# Designing a minibinder for a bacterial MarR family transcriptional regulator

Target sequence: MAQVVRANYNRMQVHLGKLGLYPGQPPILFMLWEQDGRTQTELCERLELKPATITVMLRRMEKAGLIKRKTDENDLRVSRVYLTEQGRQIRSKVEEAVRALDDECFDGFIEEEKVLLRRFLIHIRNNLIKS

Starting binder: SFKKSIKELLNLIAEAEKDPKKRGEIAFKAFFLAYRLQHRAMNSGKTSDKAYLLIFIAFMEALLNREEAKEEEEEEQ

This is the structural model for those sequences.
Amino acid sequence: MAQVVRANYNRMQVHLGKLGLYPGQPPILFMLWEQDGRTQTELCERLELKPATITVMLRRMEKAGLIKRKTDENDLRVSRVYLTEQGRQIRSKVEEAVRALDDECFDGFIEEEKVLLRRFLIHIRNNLIKS
Amino acid sequence: SFKKSIKELLNLIAEAEKDPKKRGEIAFKAFFLAYRLQHRAMNSGKTSDKAYLLIFIAFMEALLNREEAKEEEEEEQ
């Protein structure tokens, strides 16, 4: 099980790496694609990251041209994070990367096997979350 | 917490199953939450085998739910 999780993680990093993305960036991008202009504090809390960690990540993303940070107009202590055009446009490429991982993962599966796998995974999940 | 985040992921997958209109968007969100959890688990060095299993199950369920949403969109177009 851990080997499959590790392999899947590594393959996703290959696909994201082709886009110039680092492992922690997609969750931040997803939150901004949902609602642009989120505060740095909100991102930190929602992602359960340390303040120093989110600061480094946002600085790297800004240098890469994916986001811009801007002081809030009403509170100079608040930093808001906005997507650039590049940050908005990269969503479709991230979706393609996820689709490519899906295709790799299920290569050689027929539809009946995917249905059974889904049912088996649901059954295992239900057994494990029951105390 | 790690356990709380796994439960959130599983709840999102369950929501995707119940709401066909939002299934694709919820599955997309669940996929990236699972990706974040995998990243934390791979870097922690102390994650239990049960936590790895739950992350794997959640991730595979997100992939399978996303595939179904894609097929539904193609049929509607």

All structures and binding effects here are computed predictions that experiments would still have to confirm.

## Ser5His and Phe28Met

What happens when binder Ser5, hydrogen-bonded to target Glu48, becomes histidine, and Phe28, lying against target Phe30, Trp33, Arg91 and Glu95, becomes methionine?

The variant scores level with the starting binder, which remains the template, the best design so far and the basis for further replacements. His5 keeps the hydrogen bond and adds packing, while Met28 retains only Phe30 and Glu95. Gain and loss may cancel.

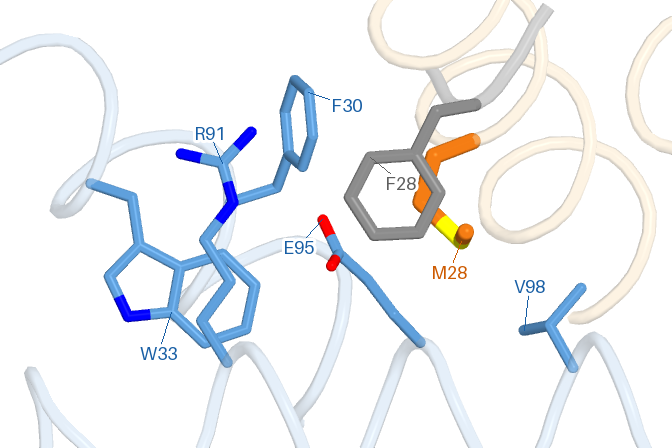
Phe28Met near target Phe30, Trp33, Arg91 and Glu95, with the old side chain gray, the new one orange and target residues blue. The close-ups each come from a single predicted structure, whose polar contacts are dashed; a bond that most other predictions lack is treated as absent in the text.

## Phe56Ala

How does alanine compare with Phe56, which rests on target Met1, Val4 and Val5 from the binder's third helix?

It is superior by the score and enters the template. Ala56 touches only Met1, but binder Tyr35 gains a hydrogen bond to the backbone of target Gly24. Removing the ring may let the binder settle more comfortably against the target's first helix.

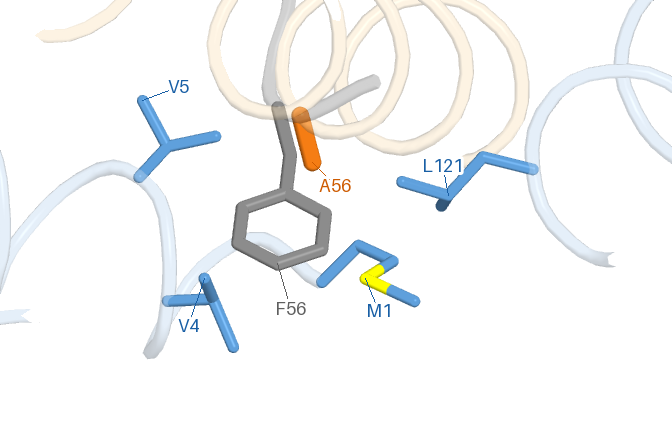
Phe56Ala with target Met1, Val4, Val5 and Leu121.

## Leu53Gly and Leu64His

What follows from glycine at binder Leu53, which contacts target Met1 and Leu128, plus histidine at Leu64, which contacts target Phe106, Lys114, Leu117 and Arg118?

The pair is computed to be highly unfavorable, and no reliable binding pose emerges. Glycine removes a nonpolar side chain and loosens helices, while histidine brings polarity to a largely greasy patch. Either could be responsible.

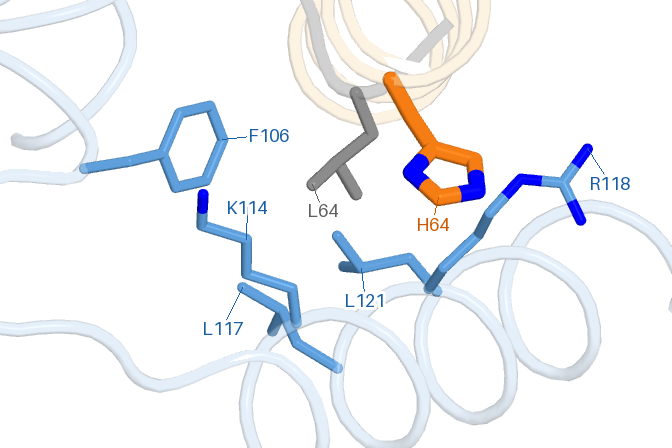
Leu64His with target Phe106, Lys114, Leu117 and Arg118.

## Leu10Ile and Glu67Pro

Can isoleucine stand in for binder Leu10, against target Arg125, while proline replaces Glu67, which touches target Phe106 and pairs with Lys114 near the acidic Asp102 and Asp103?

This variant scores far below the template, and its placement is uncertain. Proline is the likelier cause, since it interrupts a helix's backbone hydrogen bonds and cannot form the salt bridge.

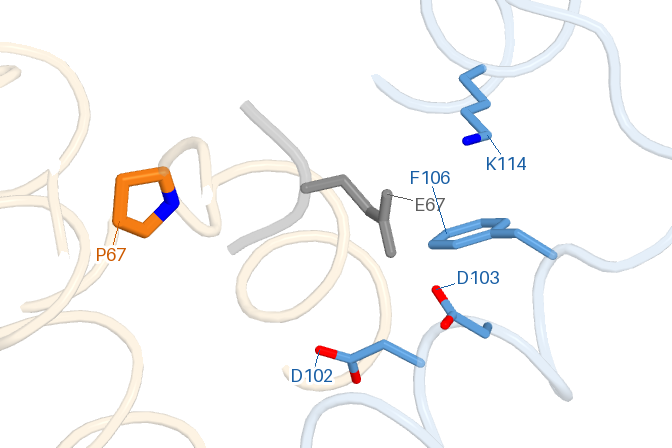
Glu67Pro, laid onto the template's pose, with target Asp102, Asp103, Phe106 and Lys114.

## Phe32Met and Leu63Ala

Binder Phe32 meets target Pro26, Phe30, Trp33 and Val94, and Leu63 meets target Asp102, Cys105 and Phe106. What do methionine and alanine do in their places?

The score hardly moves, so the template stays. Met32 holds Pro26 and Phe30, and Ala63 still reaches Phe106. Smaller nonpolar residues seem tolerable, perhaps helped by a new hydrogen bond from binder Asn65 to target Arg118.

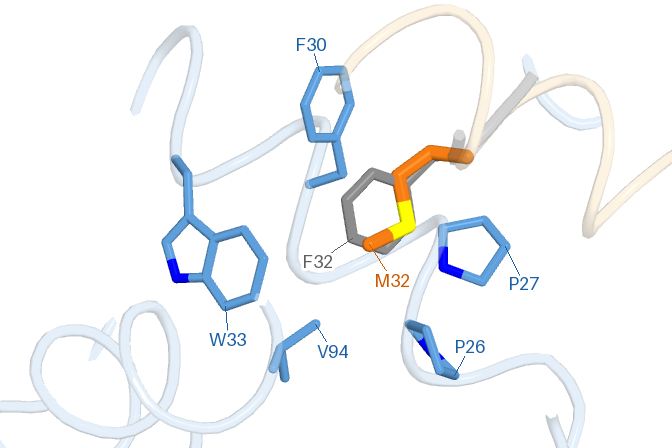
Phe32Met with target Pro26, Phe30, Trp33 and Val94.

## Phe28Tyr and His39Asp

What if binder Phe28, set among target Phe30, Trp33, Arg91, Val94 and Glu95, becomes tyrosine, and His39, which hydrogen-bonds to target Tyr9 and touches Pro23, becomes aspartate?

The result is inferior by the score. Tyr28 leaves Trp33, Arg91 and Val94 while reaching Val98, and Asp39 finds no lasting partner. The hydroxyl may displace the ring, or a negative charge may be unwelcome near Tyr9.

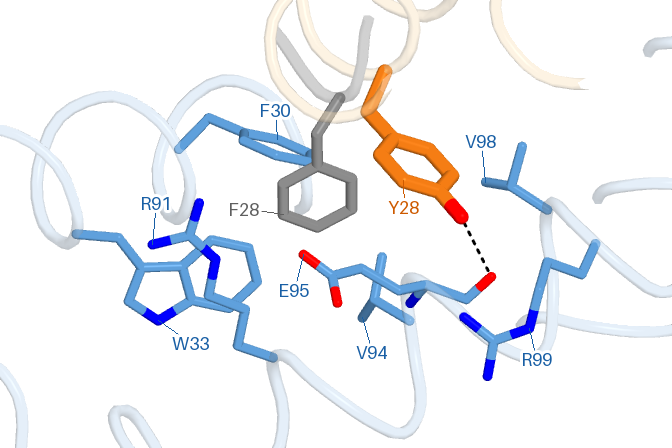
Phe28Tyr with target Phe30, Trp33, Arg91, Val94 and Val98.

## Phe31Met and Tyr52Leu

How much changes with methionine for binder Phe31, against target Met12, Leu16, Val98 and Leu101, and leucine for Tyr52, against target Met1, Ala2 and Val5?

The variant scores about the same and is not adopted. Met31 contacts only Val98, and Leu52 just grazes Val5. Despite their broad packing, neither ring appears essential.

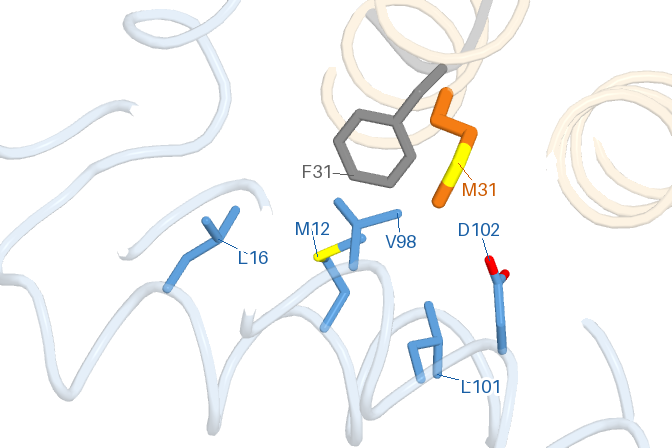
Phe31Met with target Met12, Leu16, Val98 and Leu101.

## Lys50Gly and Tyr52Phe

Binder Lys50 brushes target Leu128, and Tyr52 covers target Met1, Ala2 and Val5. How do glycine and phenylalanine fare there?

Together they score below the template. Gly50 loses touch with the target, and Phe52 keeps Ala2 and Val5. Since leucine was tolerated at 52, suspicion falls on glycine, which may destabilize the third helix.

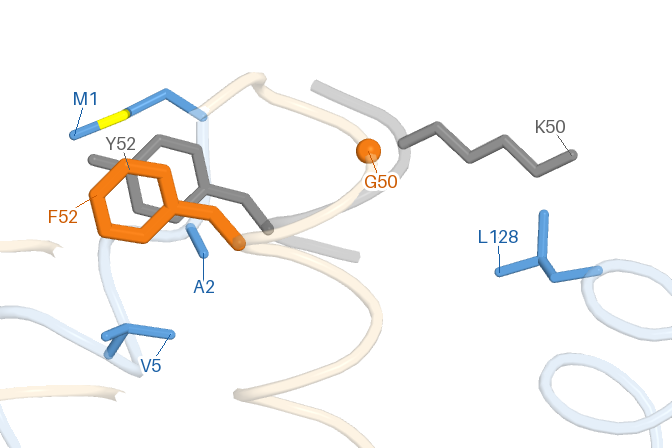
Tyr52Phe and Lys50Gly with target Met1, Ala2, Val5 and Leu128.

## Glu25Arg and Lys50Val

What comes of arginine at binder Glu25, which has no stable contact in the template, and valine at Lys50, at the edge of target Leu128?

The combination is computed to be unfavorable. Neither new residue engages the target, and binder Phe28 loses target Trp33 and Arg91. Arg25 might repel Arg91, which paired with Glu25 in the starting binder, and valine, like glycine, suits a helix less well than lysine.

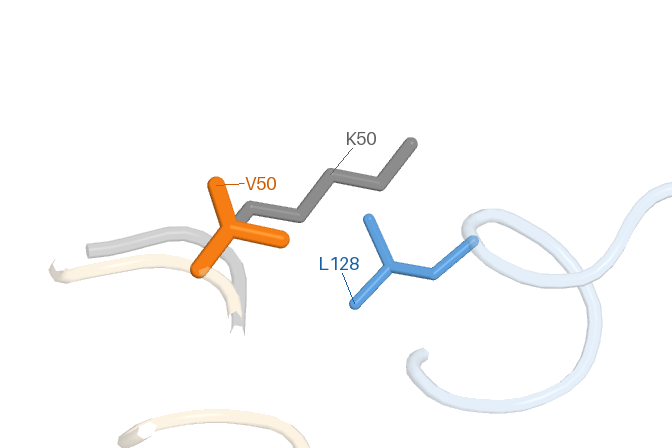
Lys50Val with target Leu128.

## Phe31Val and Glu71Lys

Suppose valine replaces binder Phe31, against target Met12, Leu16, Val98 and Leu101, and lysine replaces Glu71, near target Glu111. Where does that leave the design?

It scores above the template, and both replacements are carried forward. Val31 touches only Val98, while Lys71 forms a salt bridge with Glu111. Methionine at 31 lost the same contacts in a variant that scored level, so turning repulsion into attraction at 71 is a plausible source of the gain.

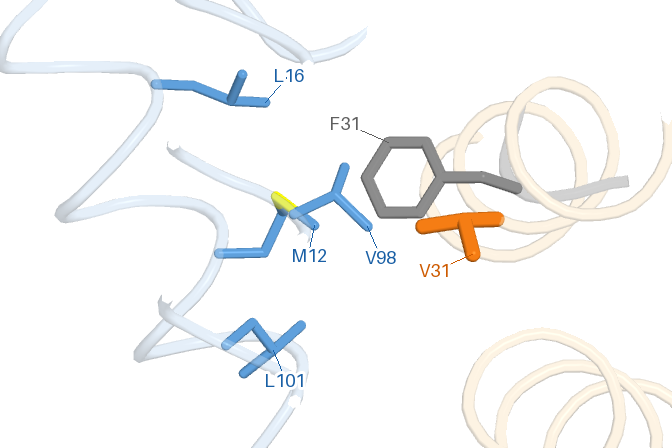
Phe31Val with target Met12, Leu16, Val98 and Leu101.

## Arg36Gln and Leu54Phe

Binder Arg36 lies along target Pro27 and Leu47, hydrogen-bonding to the latter's backbone, and Leu54 contacts target Arg125, Leu128 and Ile129. What is the effect of glutamine and phenylalanine?

By the score, the variant is inferior. Gln36 keeps only Pro27, probably being too short to reach Leu47. Phe54 gives up Arg125, and binder Lys50 loses target Leu128, perhaps crowded by the ring.

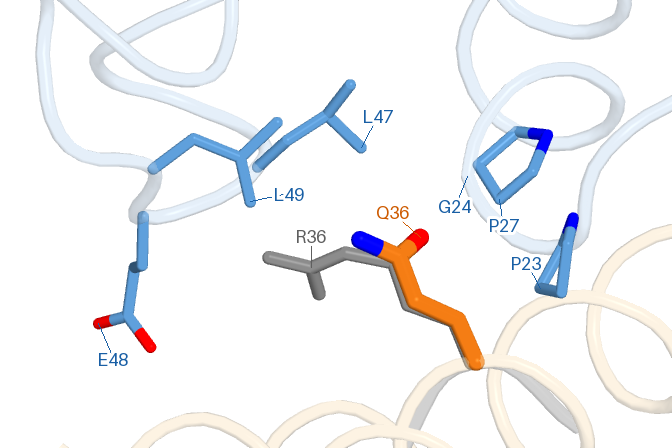
Arg36Gln with target Pro27, Leu47 and Glu48.

## Glu61Asp and Leu64Ile

Binder Glu61 touches target Leu121 and pairs with Arg125, while Leu64 sits against target Phe106, Leu117 and Arg118. Do their close relatives, aspartate and isoleucine, behave differently?

They score below the originals. Asp61 switches its salt bridge to Arg118, Ile64 trades Leu117 for Lys114, and binder Glu67 loses its bridge to target Lys114. Length and branching seem to matter here even when the chemistry is preserved.

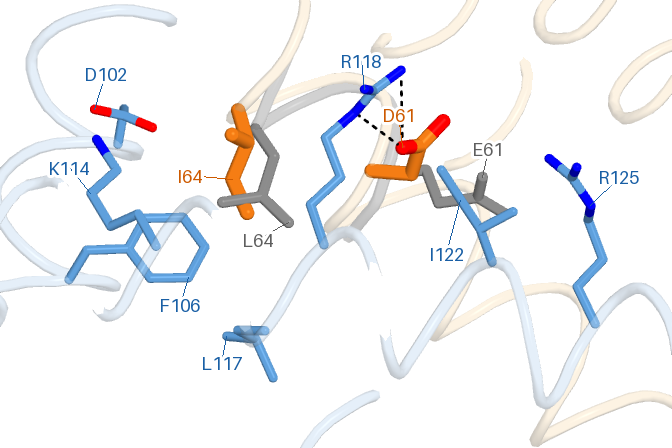
Leu64Ile and Glu61Asp with target Phe106, Lys114, Leu117, Arg118 and Arg125.

## Glu61Pro and Glu68Leu

What about proline at binder Glu61, the partner of target Leu121 and Arg125, with leucine at Glu68, close to the like-charged target Glu111?

This pair is computed to be strongly unfavorable. Neither new residue holds a contact. Proline removes the Arg125 salt bridge and probably distorts the third helix, outweighing any relief of repulsion at 68.

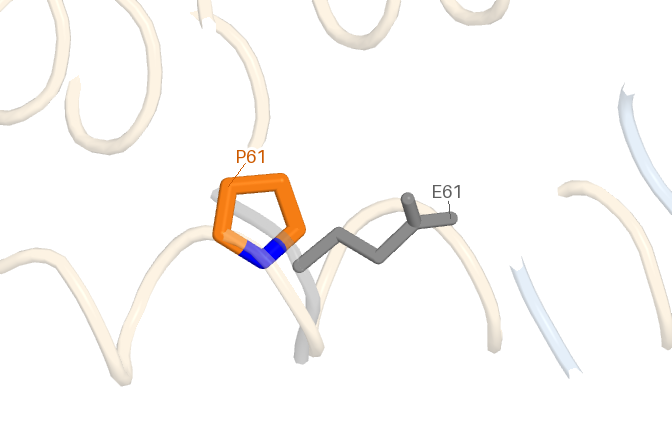
Glu61Pro, with the old binder laid onto the new pose and no target residue near enough to draw.

## Ser1Pro and Met42Ala

Binder Ser1 hydrogen-bonds through its backbone to target Glu48, and Met42 leans on target Arg6 and Tyr9. How does the design respond to proline and alanine?

It scores below the template. Both positions lose their contacts, although binder Ser5 gains a backbone hydrogen bond to Glu48. The Ser1 bond also vanished in the favorable Phe56Ala variant, so the missing methionine packing is the likelier cost.

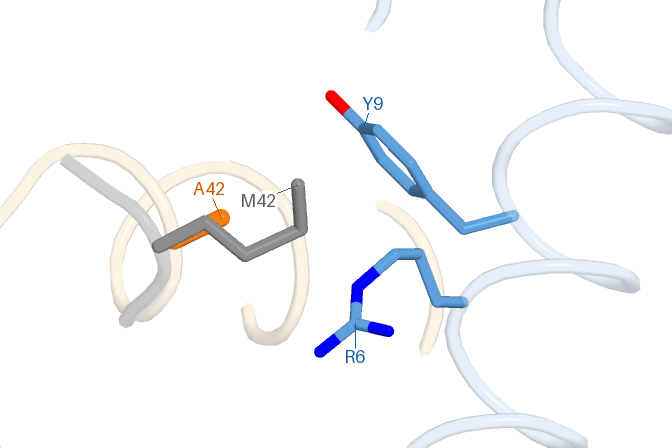
Met42Ala with target Arg6 and Tyr9.

## Gln38Lys and Met60Ala

What results when lysine replaces binder Gln38, against target Val5 and Tyr9, and alanine replaces Met60, against target Val4 and Phe106?

The variant is markedly inferior by the score. Lys38 keeps only Val5, and Ala60 touches Leu121 instead of methionine's partners. A charge beside nonpolar surface and a gap in the interface could both contribute.

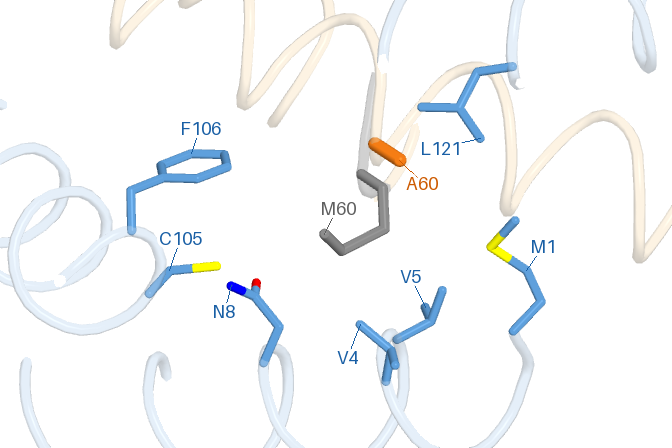
Met60Ala with target Val4, Cys105, Phe106 and Leu121.

## Leu54Gln and Leu63Asp

Binder Leu54 contacts target Arg125, Leu128 and Ile129, and Leu63 contacts target Leu101 and Phe106. How do glutamine and aspartate compare?

They score far below the template, with no trustworthy pose. Both put polar groups against hydrophobic surface. Alanine was tolerated at 63, so any harm there probably comes from burying a charge near target Asp102 rather than from smaller size.

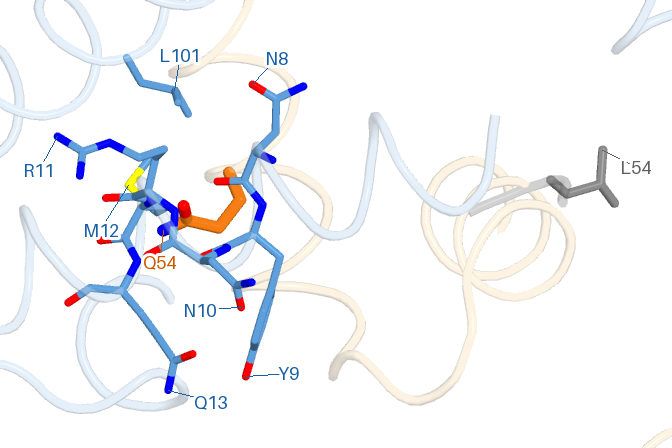
Leu54Gln, laid onto the template's pose, with target Asn8, Tyr9, Met12, Gln13 and Leu101.

## Arg66Phe and Lys70Glu

Binder Arg66 touches target Asp102 and lies near Arg99, while Lys70 pairs with target Asp103. What happens with phenylalanine at 66 and glutamate at 70?

The change is computed to be favorable and becomes the template. Phe66 lies against Val98 and Arg99, and Glu70 forms a salt bridge with Arg99. The pair appears to replace repulsion around that arginine with packing and attraction, though their shares cannot be separated.

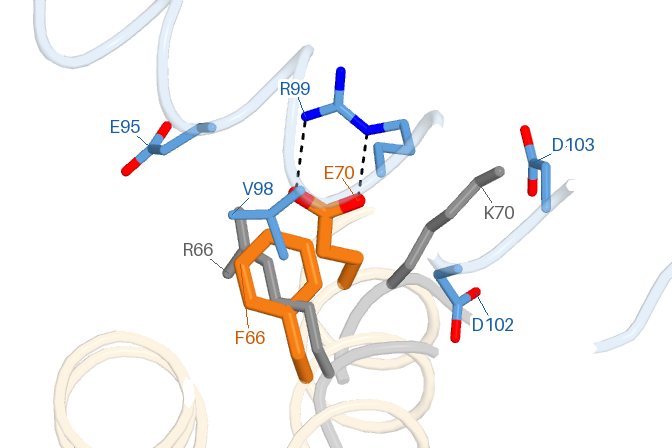
Arg66Phe and Lys70Glu with target Val98, Arg99, Asp102 and Asp103.

## His39Gly and Glu68Gln

How does the binder fare with glycine for His39, which rests on target Tyr9, and glutamine for Glu68, which has no persistent contact?

The variant is superior by the score, and both replacements are kept. Gly39 only skims Tyr9, Gln68 lightly touches target Arg118, and binder Glu17 gains a salt bridge to target Arg125. These contacts do not clearly explain the gain, but histidine at 39 is evidently dispensable.

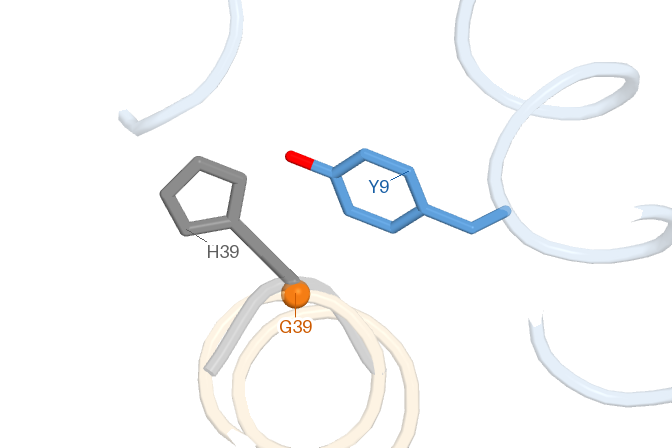
His39Gly with target Tyr9.

## The resulting design

The best design carries Phe31Val, His39Gly, Phe56Ala, Arg66Phe, Glu68Gln, Lys70Glu and Glu71Lys. It scores far above the starting binder, with a confidently predicted interface.

Final binder: SFKKSIKELLNLIAEAEKDPKKRGEIAFKAVFLAYRLQGRAMNSGKTSDKAYLLIAIAFMEALLNFEQAEKEEEEEQ

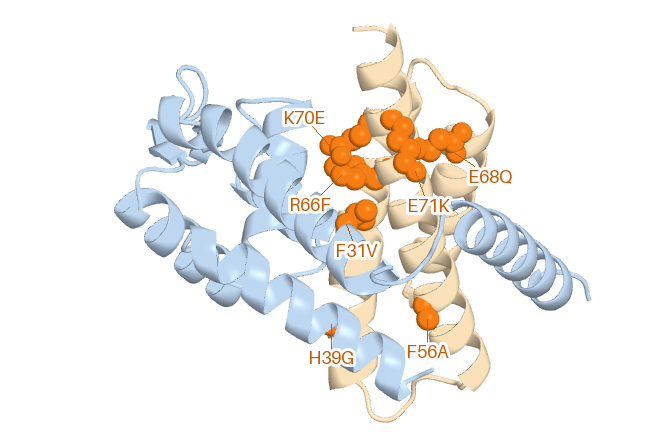
The whole final complex, with the target pale blue, the binder pale orange and side chains that differ from the start as orange spheres.

## What this target wants from a binder

The predictions favor a nonpolar face on the binder's third helix. Leu53, Leu54, Ile57, Met60, Leu63 and Leu64 cover a target surface that includes Phe106, Leu121, Ile124, Leu128 and Ile129. On the second helix, binder Phe28, Phe32, Tyr35, Gln38 and Met42 span the target from Phe30 and Val94 to Val5 and Tyr9, and the long Arg36 reaches the backbone of target Leu47. Alanine is favored over phenylalanine at binder position 56, and small residues are accepted at 31 and 39.

Around this core, the predictions favor matched charges: binder Glu61 with target Arg125, Glu67 with Lys114, Glu70 with Arg99 and Lys71 with Glu111. Phenylalanine at binder position 66 suits target Val98 and Arg99.

They disfavor proline or glycine in the third helix, polar replacements for its leucines, and shortening Arg36, Met42, Met60 or Glu61. Most of these lessons come from paired replacements, so the role of each single residue remains an inference.